Designing a minibinder against a bacterial peptidoglycan endopeptidase

The target is a bacterial peptidoglycan endopeptidase, or possibly one domain of it, an enzyme that cuts peptide links in the cell wall. The site is a patch of helices and neighbouring loops with both charged and nonpolar side chains.

Target sequence: MELLKEYALSFIGVPYRWGGDDAILGYDCSGFIQELLKSCGEDPPEDQTAQKLYDHFEKKGRWNSLGLGALAFYGKDTTKISHVAMMLDGYRIIEAGGGGSTTIDLNAAAAQNAFIRVRLLKERKDLVAIIKPYYHAIGMI

Starting binder, 82 residues: RSLKEEAEEASRDVGAERFGVVVSERDGRPRVSLIFLLKSKRVARNRRARIKRAEILRRRLEAIFLRHLGAPAEVLIHVGSV

A model of the two together, with the target as the first chain:
Amino acid sequence: MELLKEYALSFIGVPYRWGGDDAILGYDCSGFIQELLKSCGEDPPEDQTAQKLYDHFEKKGRWNSLGLGALAFYGKDTTKISHVAMMLDGYRIIEAGGGGSTTIDLNAAAAQNAFIRVRLLKERKDLVAIIKPYYHAIGMI
Amino acid sequence: RSLKEEAEEASRDVGAERFGVVVSERDGRPRVSLIFLLKSKRVARNRRARIKRAEILRRRLEAIFLRHLGAPAEVLIHVGSV
């Protein structure tokens, strides 16, 4: 798990890009989380939206288990998930944030202050769920 | 040679300070994720060059890990910094 934390932190400052899954060109919120999950063998198959990540882990994760590796899902409700982040500890998350469907290039990312960053779990007011993957491939439940 | 020893040699080729190997499964096939953490200063800022170099190694590692696992394996290279 410490390797996952250090890997995640290495992305700070990488720009947000809508539909992005590339460390050079940028990530969107779910693309970044999928990359982190790939690094520890826990990624769902195929490209995922934030909603699809929620749908996957709602049945395959530990609910309300805070801390490193837990996924924070934000939105209106469990059917309207709009954002996903990974917790670094009991109160902080790392996210590709500040962007949206208009964040299609570096200029838009800079103008919108959209990049990978650390935030407080409850800075957004629309937290819907916290679900920790079991992390089977690295020997953690 | 072990899987860990092969990963350690690859870590030296890319200049990693720390490395990790995670073996998992996708669609009934083995998948090996290699995490290489480089020094955070100048090397981290050259992440593109390190990723390109690691991608060159991917084909070699796929062949090596096929011999160790007895089945074709997908190899994923993850480059970060400490």

Every structure and every verdict on binding here comes from computation rather than experiment.

The binder meets the site mainly through three strands. They lie against the target's helical residues L3, E6, Y7, E35, K38, S39 and C40 and reach its loop residue D43. Edits are always to the binder, and each mutant is built from the running best and compared with it, beginning with the starting design.

The first mutant is N46S, in helix 2, where the asparagine has no lasting contact with the target. The variant is predicted to leave the binder about as able to bind as before. Serine makes no lasting contact either, which probably explains the indifference. The edit is not kept.

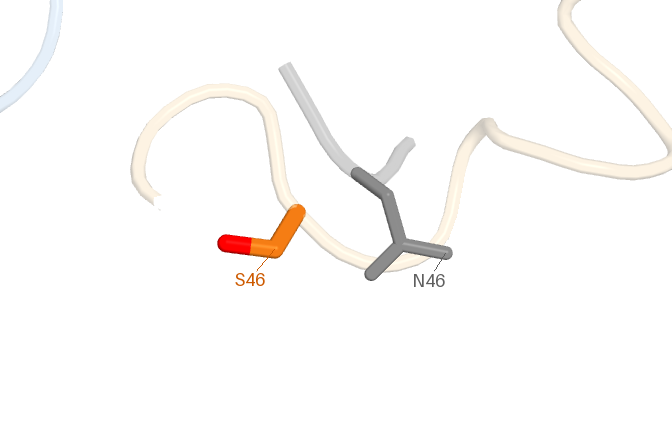
N46S, with the old side chain gray and the new one orange; target residues, blue in these close-ups, are too distant to appear. Here and below, any dashes link polar atoms that lie close in one sampled model; the text goes by what most predictions agree on, which may be fewer bonds.

Next come R26A, I35Q and V82K together. R26, on strand 1, forms a salt bridge with target D43 and a hydrogen bond to its backbone. I35, on strand 2, rests against target S39, and the loop residue V82 grazes target E6. Predicted binding after these edits: greatly reduced. The mutant cannot be placed reliably on the target and is dropped. Losing the arginine's bonds or making position 35 polar could each be costly, but the effects cannot be separated.

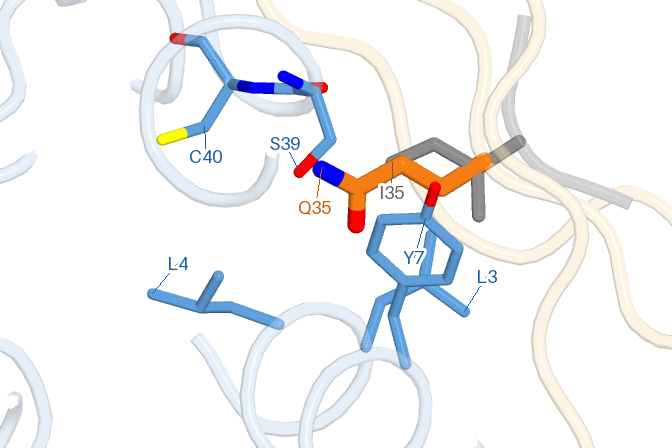
I35Q, overlaid on the earlier design's pose, with target L3, L4, Y7, S39 and C40.

Another mutant combines F19M, R26L and L37Y. F19, on strand 1, brushes target L3, R26 holds target D43, and L37, on strand 2, nestles against target L3, E6 and Y7. Think of this set as a large downgrade to predicted binding. No dependable bound arrangement emerges, and the starting design stays. Leucine cannot form a salt bridge, and tyrosine may be too bulky at 37, though no single edit can be blamed.

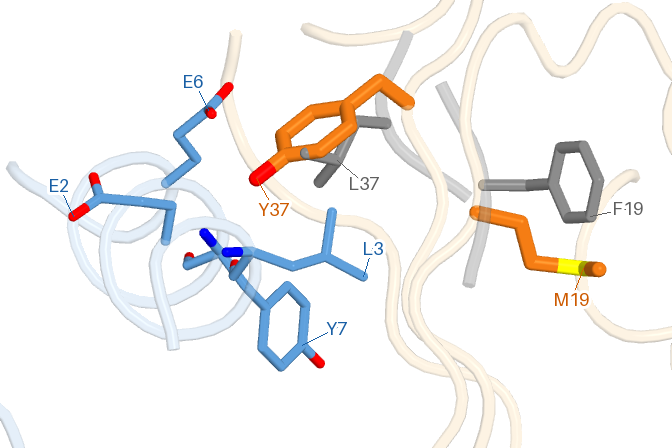
L37Y and F19M, overlaid on the earlier design's pose, with target E2, L3, E6 and Y7.

Now take K4E with R48V. K4, in helix 1, has no persistent target contact, while R48, in helix 2, leans on target I24. According to the prediction, this variant binds better than the running best, and both edits are carried forward. Neither new residue holds on to the target, so the contacts do not explain the gain. Both edits lower the binder's net charge, which might matter.

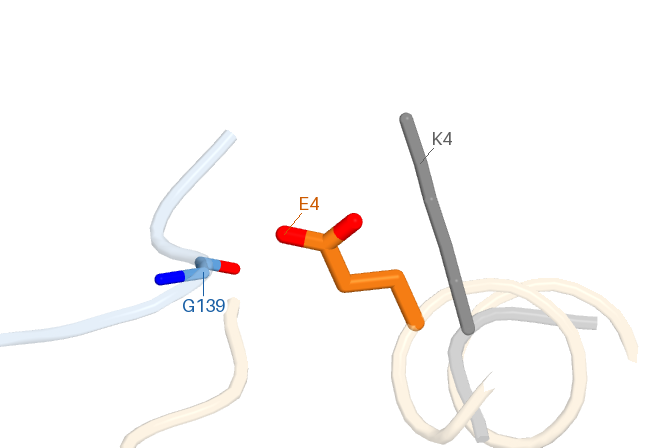
K4E, shown with target G139.

R12A, P30W and S33Q follow. R12 in helix 1 and P30 on strand 2 have no regular target partner. S33, on strand 2, hydrogen-bonds to the backbone of target K38 and sits against target S39. With these edits installed, the design is expected to be a far inferior binder, and it is set aside. Q33 still meets target S39 but lacks the hydrogen bond, and binder I51 loses a contact with target I24. A12 and W30 do not engage the target, although replacing a proline with tryptophan could alter the binder's own shape. Any of the three may contribute.

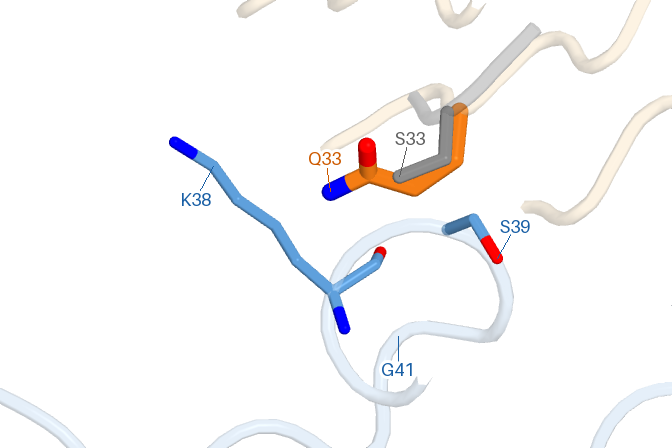
S33Q beside target K38, S39 and G41.

R26I changes only the arginine that grips the side chain and backbone of target D43. The variant is predicted to leave the binder less able to bind, so R26 stays. Isoleucine makes no stable target contact, presumably because it has neither the reach nor the charge to engage the aspartate. The loss is milder than in the earlier triple mutants that replaced R26, suggesting that their other edits also did harm.

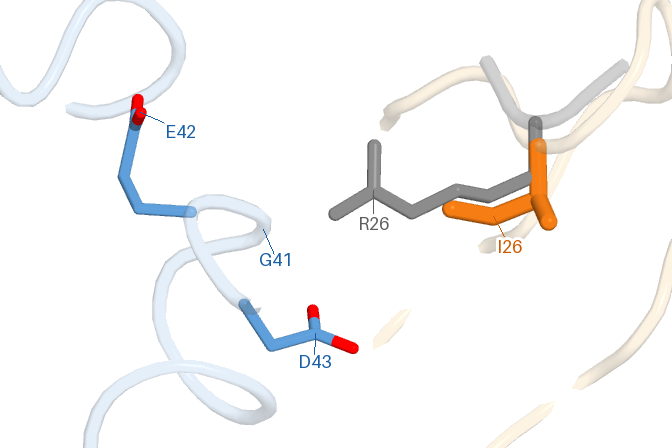
R26I with target G41, E42 and D43.

V43D puts a negative charge in helix 2, replacing a valine that has no sustained target contact. Computed binding after V43D: essentially unchanged. The aspartate finds no partner either, so its charge probably has little to act on. The running best keeps its valine.

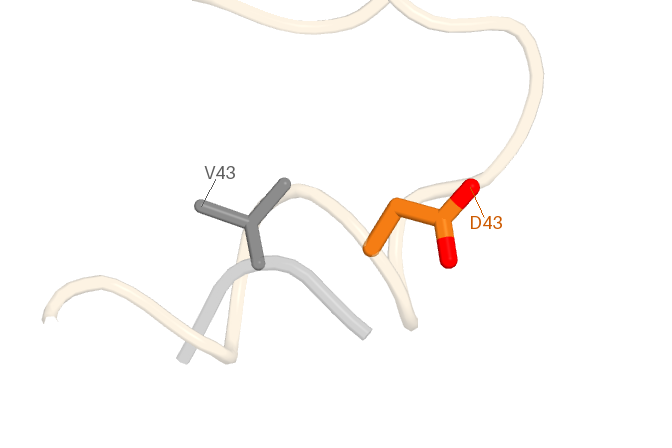
V43D, with no target residue near enough to draw.

R31Q, on strand 2, replaces the other arginine that forms a salt bridge with target D43. Think of R31Q as a severe downgrade to modelled binding. The mutant has no well-defined placement and is discarded. Glutamine can donate hydrogen bonds but is shorter and neutral, so the charge and reach of arginine seem to be what count here.

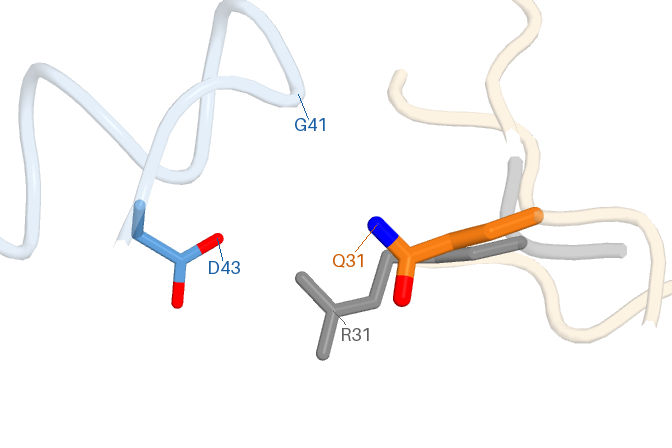
R31Q with target G41 and D43.

R18F puts an aromatic ring on strand 1, in place of the arginine paired with target E6. According to the prediction, it binds far worse than the running best, and R18 is retained. The bound geometry is too uncertain to read new contacts from. The likely cause is that phenylalanine offers the glutamate nothing to replace its salt bridge.

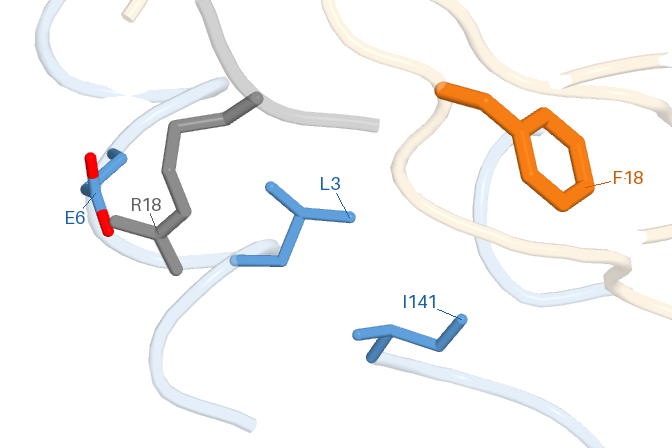
R18F, overlaid on the earlier design's pose, with target L3, E6 and I141.

S33Q now appears with A54D and R58S. S33 touches target S39 and bonds to the backbone of target K38, while A54, in a loop, and R58, in helix 3, have no lasting target contacts. With these edits installed, the design is expected to be a superior binder, and all three join the running best. This time Q33 keeps the backbone hydrogen bond and lies against both target residues. D54 and S58 remain unengaged.

Elsewhere, binder V22 gains contact with target I138, binder K41 with target S10, and binder L76 with target K38. Binder I35 and I51 let go of target S39 and I24, respectively. The binder appears to settle a little differently. Since S33Q occurs in both a predicted loss and a predicted gain, its companions evidently matter, and glutamine alone cannot take the credit.

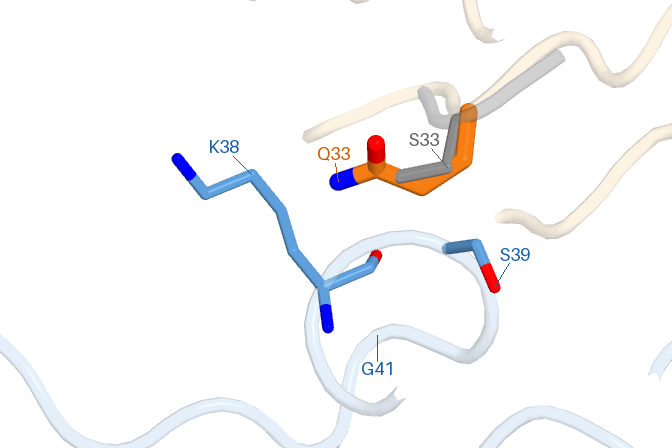
S33Q with target K38, S39 and G41.

G20W puts the largest side chain on strand 1, where glycine only skims target L3. The variant is predicted to leave the binder less able to bind and is not kept. Yet W20 presses against target L3, Y7 and G139, and binder V21 gains a backbone hydrogen bond with target M140. In exchange, binder V22 parts from target A137 and I138, and binder R26 from target P45. The ring probably wedges the surfaces into a poorer fit: new contacts can cost existing ones.

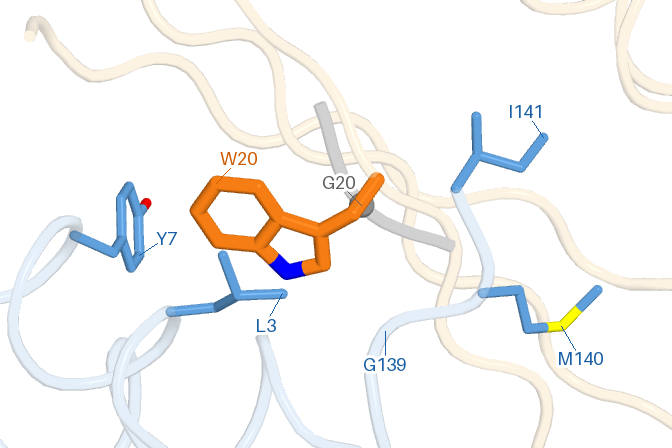
G20W among target L3, Y7, G139, M140 and I141.

S11T adds a methyl group in helix 1, at a serine with no consistent target contact. Predicted binding after S11T: improved. The edit is carried forward. Threonine also stays clear of the target, so the contacts offer no explanation, and any effect through the binder's own structure is conjecture.

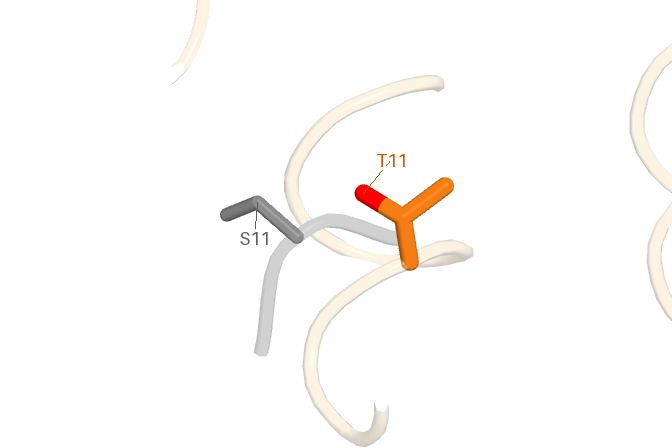
S11T, with no target residue within drawing distance.

L76D, on strand 3, replaces a leucine that is only lightly in touch with target K38 in the running best. Think of L76D as an upgrade to predicted binding, and it is kept. D76 lies against that lysine and forms a salt bridge with it, while binder Q33 gives up its hydrogen bond to the lysine's backbone. Turning a marginal nonpolar contact into a charge pair apparently outweighs that loss.

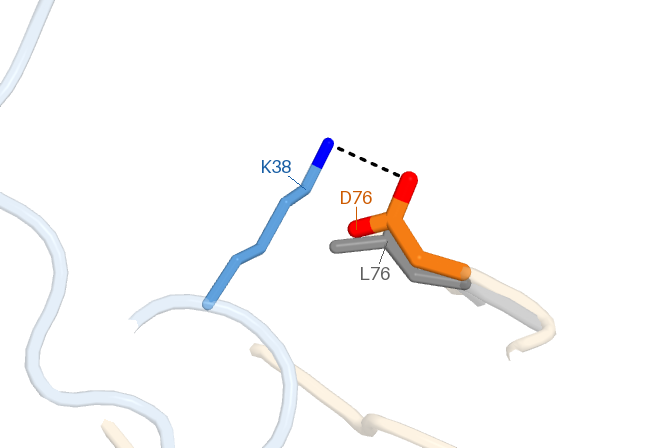
L76D beside target K38.

G80L, also on strand 3, changes a glycine that just reaches target Y7 and S10. According to the prediction, this variant binds far worse than the running best. No convincing complex forms, and glycine stays. The strand probably passes too close to the target to admit leucine, or it may need glycine's backbone freedom.

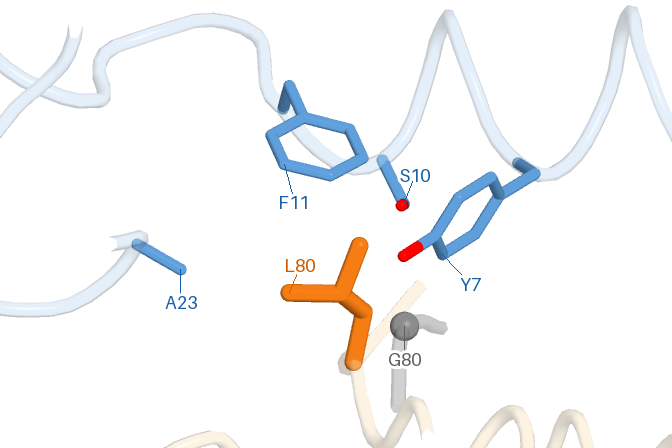
G80L with target Y7, S10, F11 and A23.

Consider R26E, R31A and L37W together. Both arginines pair with target D43, R26 also rests on target P45, and L37 fits against target L3, E6 and Y7. With these edits installed, the design is expected to be a much inferior binder. It has no trustworthy bound position and is dropped. Target D43 loses both partners and is offered a like charge, while tryptophan may crowd the leucine's niche. The share of each is unknown.

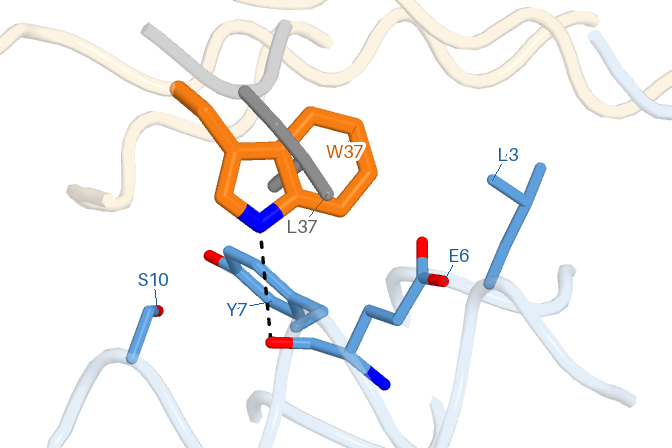
L37W with target L3, E6, Y7 and S10.

V22N comes paired with Q33Y. V22, on strand 1, sits among target C40, A137 and I138, and Q33 lies along target K38 and S39. The variant is predicted to leave the binder far less able to bind, so neither edit is kept. N22 makes only glancing contacts, and Y33 meets target S39 and G41 instead. Binder R31 loses its salt bridge with target D43, and binder R26 and K41 slip off target P45 and S10. A polar amide in a nonpolar patch, a bulky ring at 33, or both may shift the interface.

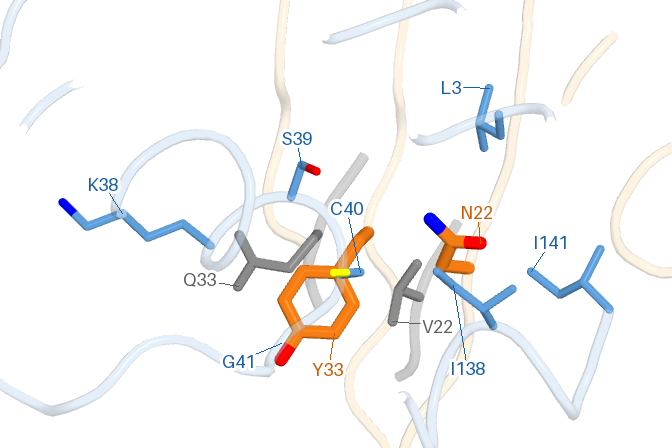
V22N and Q33Y with target L3, K38, S39, C40, G41, I138 and I141.

L37Q swaps the leucine lying against target L3, E6 and Y7 for a polar side chain of similar size. Modelled binding after L37Q: sharply reduced. The mutant cannot be positioned with any certainty, and leucine stays. This single edit suggests that position 37 needs nonpolar surface. The earlier tyrosine and tryptophan mutants are consistent with a size limit too, though both carried other edits.

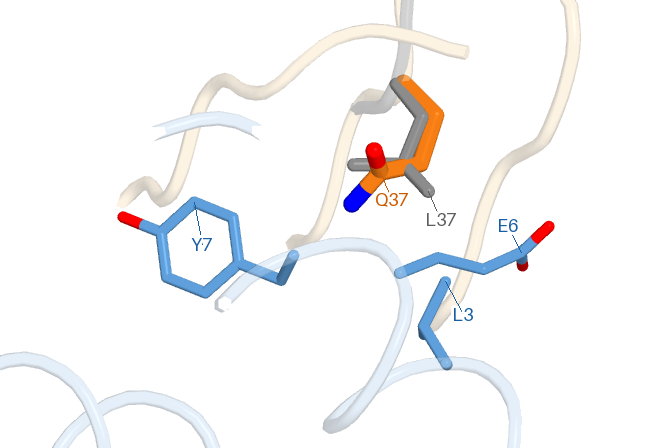
L37Q, overlaid on the earlier design's pose, with target L3, E6 and Y7.

The overall best design carries K4E, S11T, S33Q, R48V, A54D, R58S and L76D. It is predicted to bind far better than the start, and its interface is modelled with confidence.

Final sequence: RSLEEEAEEATRDVGAERFGVVVSERDGRPRVQLIFLLKSKRVARNRVARIKRDEILSRRLEAIFLRHLGAPAEVDIHVGSV

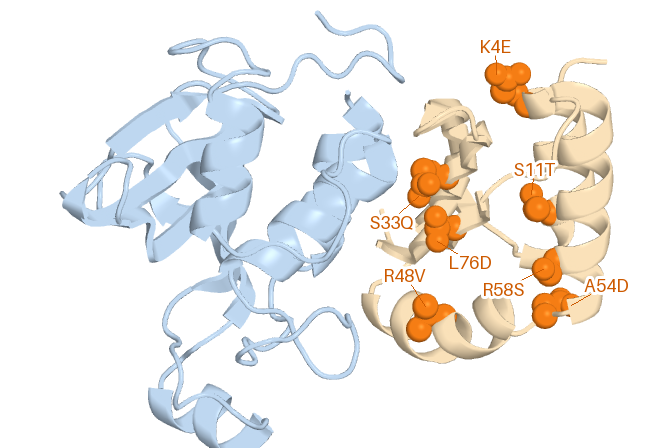
The whole final complex, with the target pale blue, the binder pale orange and the side chains that differ from the start as orange spheres.

For this target, the predictions favor a sheet that answers each of three charges: binder R18 for target E6, binder R26 and R31 for target D43, and binder D76 for target K38. They also favor modest nonpolar side chains, with L37 against target L3, E6 and Y7 and, less certainly, V22 against target C40, A137 and I138 and I35 against target L3. Binder Q33 lies along target K38 and S39, though its own contribution is unresolved. Binder H78 hydrogen-bonds to target E35, and binder K41 to the backbone of target I12, but neither is tested by an edit.

The predictions disfavor removing any of the three interface arginines, making position 37 polar, and putting bulky side chains in place of the glycines at 20 and 80. Edits away from the interface sometimes help, for reasons the contacts do not reveal. The most interpretable predicted gain comes from leaving the established salt bridges and nonpolar packing in place and giving the target's K38 an acidic partner.